Designing a minibinder for a Streptomyces DUF5753 protein

A tyrosine on one of the target's strands offers an aromatic ring in a site otherwise rich in acidic side chains. The target is a DUF5753 domain-containing protein from Streptomyces, and the binder is an 89-residue minibinder that meets it mainly through its second helix. All structures and outcomes here are computed, and none has been checked by experiment.

Target sequence: MESDAARILTFQPMLVPGLLQTVEYATELIRSVDKGATEDERNSYIEVRRSRQEIFARDNPPQYVCLLDEAVLRREVGGPAVMAAQLDKILEMNNPPKLTIQVVPFAQGWHAGADGAFNIYSYPDPMDLDVVNLDYLDGALYLEEDQPVERYQLAFDELRAAAPASRQSVELISAVKREFMDRA

Starting binder: GELERELREFLEEALAELERLLAKHAAAKAAGDHKAKMKVHNQVSNHAMKSVRRLWMHRRAWRRAGVKDRSSVERAIEFFLAVEQKYSQ

1. What does mutating binder serine 45 to glutamate do to affinity? It is predicted to raise it. Serine has no lasting contact, whereas the longer glutamate reaches from helix 2 to hydrogen-bond with the backbone of target Met1. Binder Asn46 gains a bond to that backbone too, and binder Glu84 gains one to target Tyr142. This mutant becomes the running best.

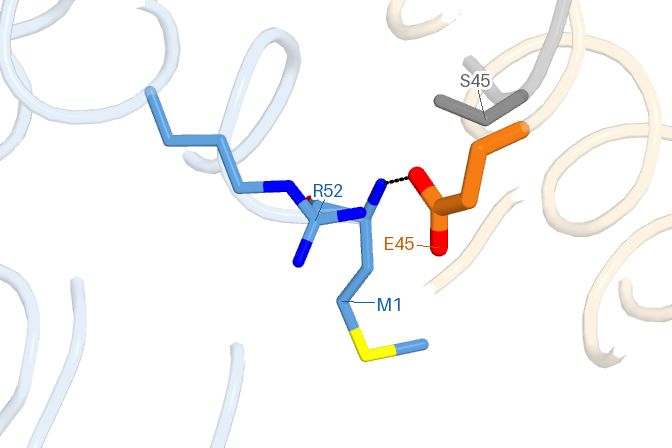
Serine 45 to glutamate, with the old side chain gray, the new one orange, and target Met1 and Arg52 blue. Only one of the repeated predictions is pictured each time, with dashes for its possible hydrogen bonds; only those that persist from model to model count as bonds in the text.

2. Is the methionine 38 to glycine mutant predicted to be the better binder? Yes, it is. Methionine rests against target Glu47 and Val48, while glycine only grazes target Val48 and Ser51. However, binder Asn42 gains hydrogen bonds to target Arg52 and the Val48 backbone, so removing bulk may let helix 2 settle more favorably. The mutation is kept.

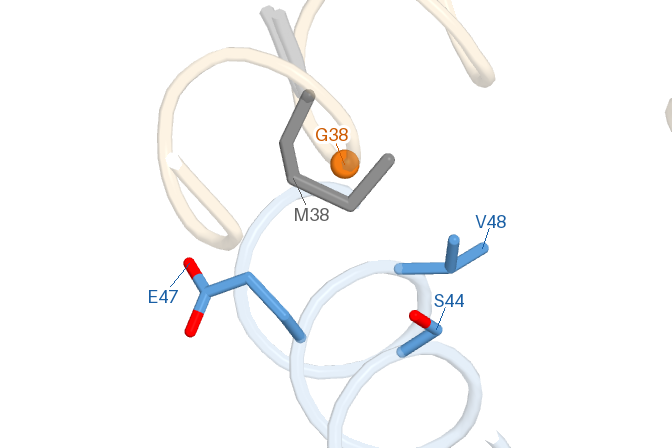
Methionine 38 to glycine, with target Ser44, Glu47 and Val48.

3. Does the arginine 53 to glutamate mutant bind less or more avidly than the running best? Far less avidly, by prediction. Arginine forms salt bridges with target Asp4 and Asp128 and lies against target Tyr123 and Val131. The mutant cannot be placed reliably, but an acid facing two aspartates would probably be repelled. Arginine stays.

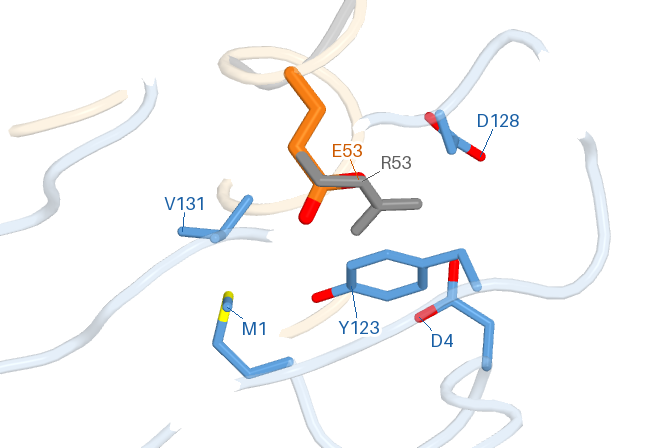
Arginine 53 to glutamate, overlaid on the earlier design's pose, with target Met1, Asp4, Tyr123, Asp128 and Val131.

4. How does the lysine 37 to phenylalanine mutant bind compared with the running best? It is modelled to bind much more tightly. Lysine merely brushes target Ser44, whereas the ring sits against both Ser44 and Val48, plausibly burying nonpolar surface on that target helix. A turn away, binder His34 gains contact with target Asn43 and a hydrogen bond to Ser44. Phenylalanine is carried forward.

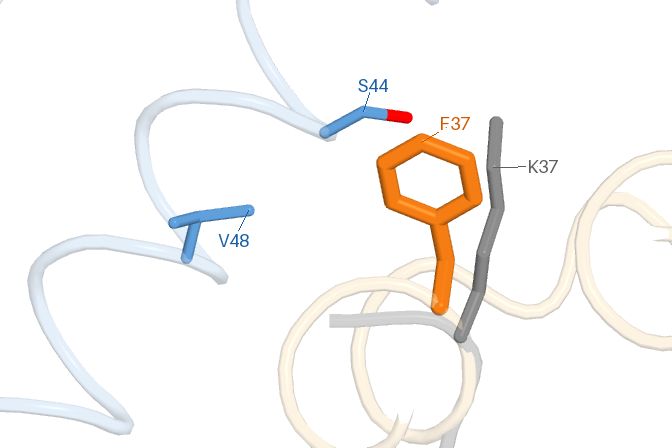
Lysine 37 to phenylalanine, with target Ser44 and Val48.

5. Does lysine 35 to isoleucine favor or disfavor binding? It is predicted to do neither. Lysine, on helix 2, skims target Glu47 and Arg50. Isoleucine makes firmer contact with Glu47, but a hydrophobic group may gain little against a charged partner. The running best keeps lysine.

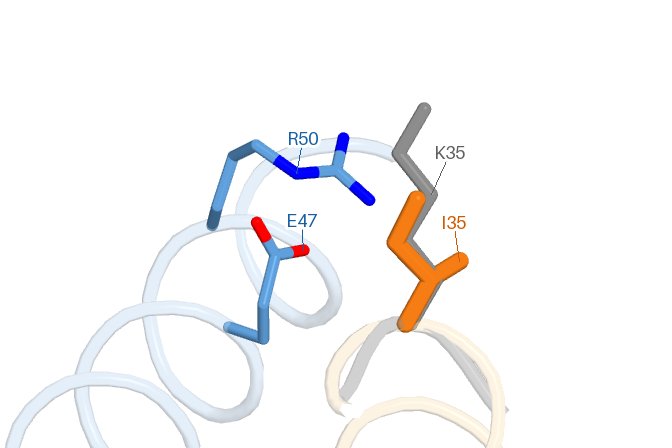
Lysine 35 to isoleucine, with target Glu47 and Arg50.

6. Would phenylalanine 37 to leucine strengthen the binder's grip? No, the predicted grip is much weaker. Leucine loses target Val48 and scarcely reaches Ser44, and binder Glu45 lets go of target Met1. Hydrophobic character alone seems insufficient without the ring's reach and flat face. Phenylalanine stays.

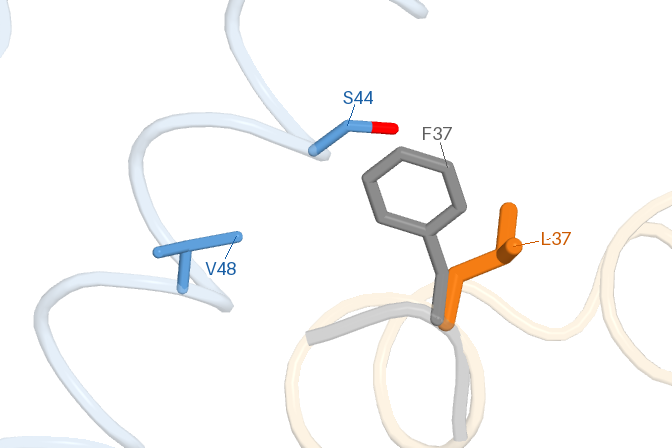
Phenylalanine 37 to leucine, with target Ser44 and Val48.

7. What does methionine 49 to serine do to affinity? It lowers the computed affinity. From the middle of helix 2, methionine touches target Met1, Val131 and Tyr142. Serine keeps only Met1, and its new hydrogen bond to that residue's backbone apparently cannot repay the lost nonpolar contact. Methionine is retained.

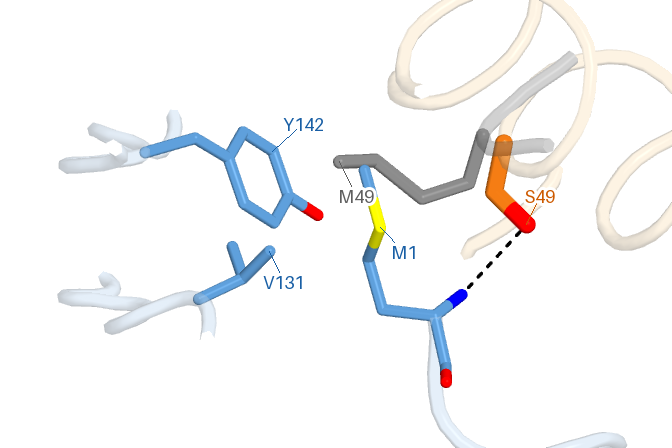
Methionine 49 to serine, with target Met1, Val131 and Tyr142.

8. Is the methionine 49 to glutamine mutant predicted to be the better binder? No, it is predicted to be far worse. Like serine, glutamine bonds to the backbone of target Met1 but gives up Val131 and Tyr142. Binder Asn42 and Glu45 also each lose a hydrogen bond. Since glutamine is close to methionine in size, the position probably needs nonpolar character. The mutation is dropped.

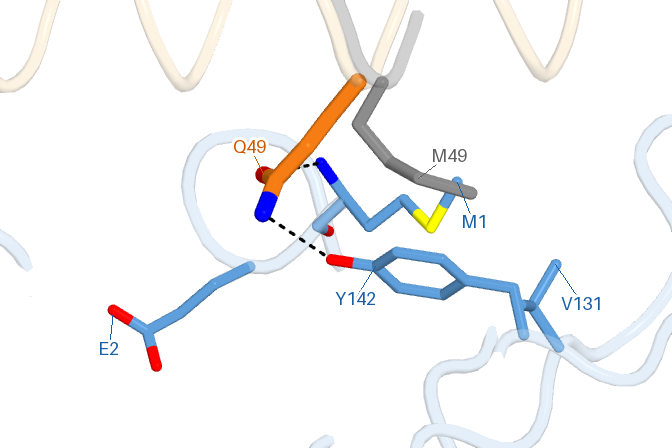
Methionine 49 to glutamine, with target Met1, Glu2, Val131 and Tyr142.

9. Does the arginine 63 to histidine mutant bind less or more avidly than the running best? About equally avidly, by prediction. The salt bridge to target Glu145 disappears, and histidine finds no regular partner. That bridge, late in helix 2, may be worth little, or a new one between binder Arg54 and target Asp128 may compensate. Arginine remains.

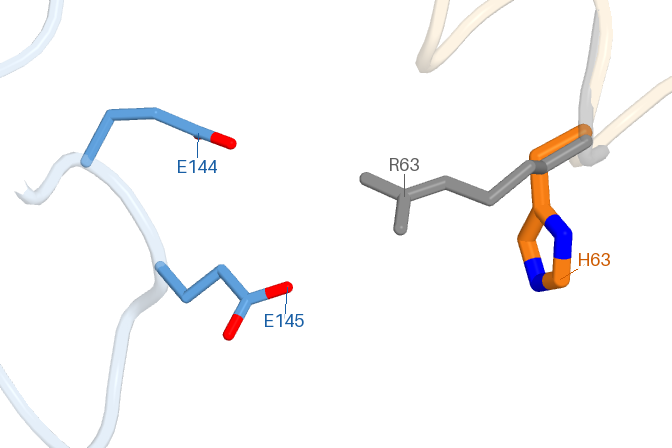
Arginine 63 to histidine, with target Glu144 and Glu145.

10. How does the arginine 60 to lysine mutant bind compared with the running best? It is expected to bind about as well. Arginine, on helix 2, touches target Leu129, forms salt bridges with Glu144 and Asp146, and bonds to the Glu144 backbone. Lysine keeps the charge but only grazes Leu129, so the contacts do not explain the tolerance. The running best is unchanged.

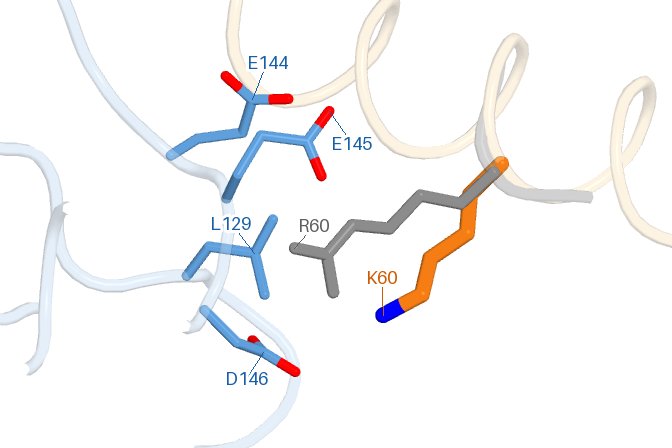
Arginine 60 to lysine, with target Leu129, Glu144, Glu145 and Asp146.

11. Does tyrosine 87 to aspartate favor or disfavor binding? It strongly disfavors predicted binding. This helix 3 tyrosine uses its backbone to hydrogen-bond with target Arg52, whereas aspartate makes only glancing contact with target Tyr45. Binder Asn42 also loses its bond to Arg52, and binder Glu45 loses target Met1. Aspartate has the same backbone atoms, so the cause may be a shifted helix or added negative charge near an acidic target. Tyrosine stays.

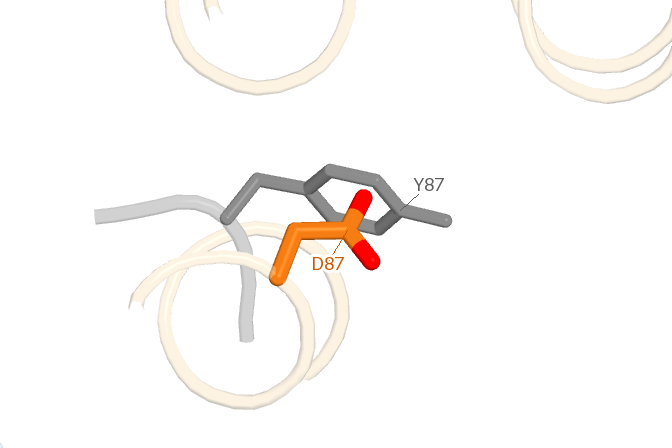
Tyrosine 87 to aspartate, with no target residue near enough to draw.

12. Would arginine 60 to tyrosine strengthen the binder's grip? No, modelled binding stays roughly where it was. Tyrosine keeps contact with target Leu129 but forfeits the bonds to Glu144 and Asp146, while binder Arg54 gains a salt bridge to target Asp128. Together with the lysine mutant, this suggests that the bridges from position 60 are dispensable. The mutation is not adopted.

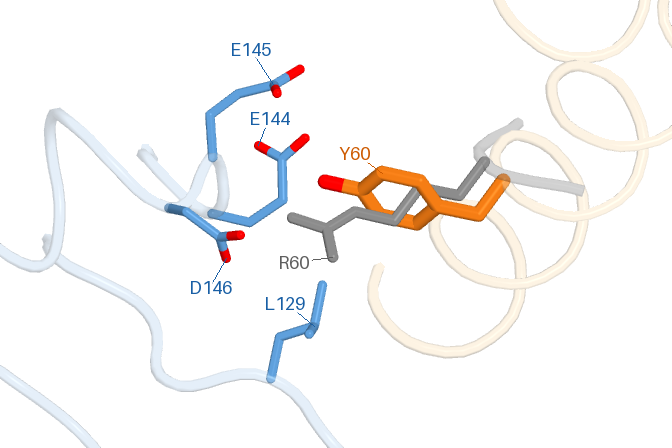
Arginine 60 to tyrosine, with target Leu129, Glu144, Glu145 and Asp146.

13. What does arginine 59 to glutamine do to affinity? Nothing meaningful, as predicted affinity holds steady. Glutamine loses the salt bridge to target Glu144 and forms no lasting contact, while binder Trp56 picks up target Leu129. Charge pairs at this end of helix 2 may add little because water competes for them. Arginine is kept.

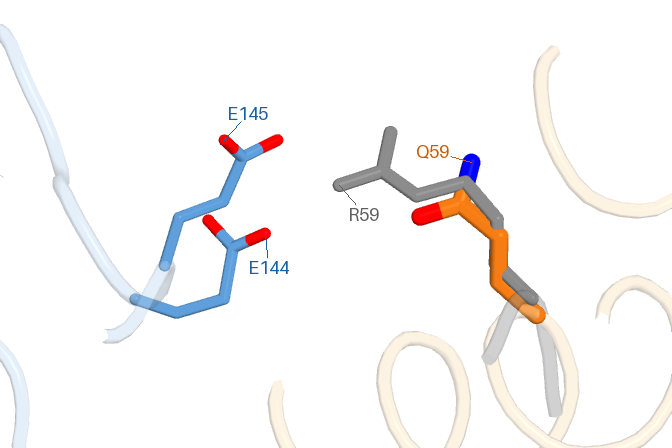
Arginine 59 to glutamine, with target Glu144 and Glu145.

14. Is the glutamate 45 to serine mutant predicted to be the better binder? No, it is predicted to be worse. Restoring serine removes both the hydrogen bond and the packing with target Met1, and binder Met49 and Arg53 lose touch with target Val131. Glutamate's reach appears to outweigh any repulsion from nearby target Glu2, and it stays in the running best.

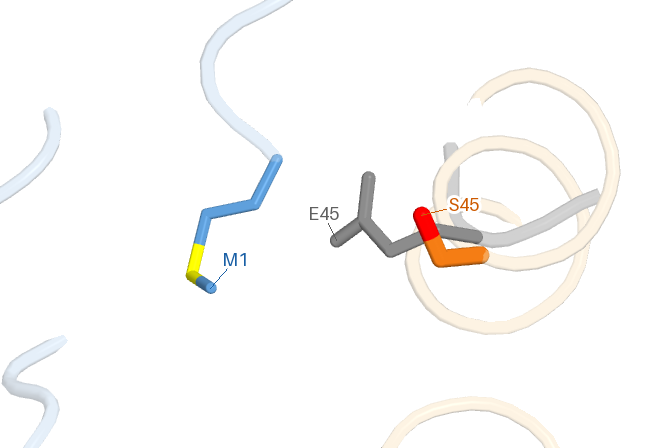
Glutamate 45 to serine, with target Met1.

15. Does the phenylalanine 37 to glutamine mutant bind less or more avidly than the running best? Far less avidly, the prediction says. Glutamine trades the ring's contacts with target Ser44 and Val48 for a hydrogen bond to Ser44, while binder His34 loses its own bond to that serine. As with leucine, leaving Val48 uncovered is a likely cost. Phenylalanine is retained.

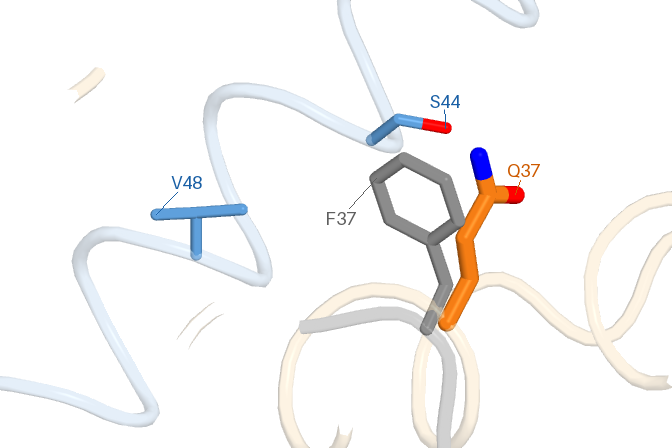
Phenylalanine 37 to glutamine, with target Ser44 and Val48.

The best design overall is mutant 4, which combines serine 45 to glutamate, methionine 38 to glycine and lysine 37 to phenylalanine. It is predicted to bind far better than the start, and its interface is modelled with confidence.

Final binder: GELERELREFLEEALAELERLLAKHAAAKAAGDHKAFGKVHNQVENHAMKSVRRLWMHRRAWRRAGVKDRSSVERAIEFFLAVEQKYSQ

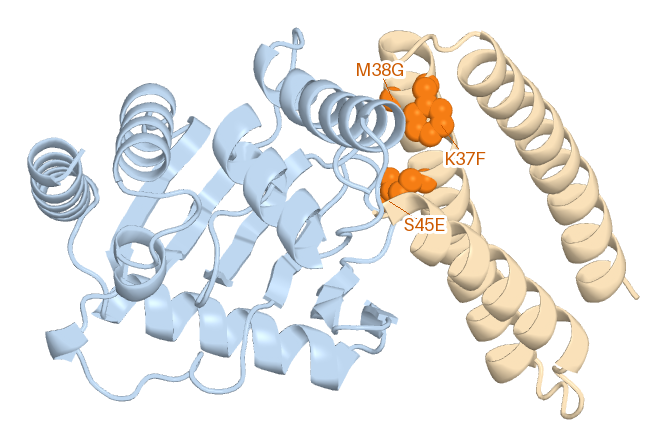
The whole final complex, with the target pale blue, the binder pale orange and the side chains that differ from the start as orange spheres.

Against this target, the predictions favor an interface carried by binder helix 2. They call for an aromatic ring at 37 over target Ser44 and Val48, glycine rather than methionine at 38, and glutamate at 45 reaching target Met1. They also favor a nonpolar methionine at 49 against target Met1, Val131 and Tyr142, arginine at 53 pairing with target Asp4 and Asp128, and, on helix 3, tyrosine over aspartate at 87.

Binder positions 35, 59, 60 and 63 tolerate the single mutations tried, even where salt bridges are lost. The predictions argue against acids at 53 or 87, leucine or glutamine at 37, and serine at 45. At both 37 and 49, they disfavor trading nonpolar packing for a hydrogen bond.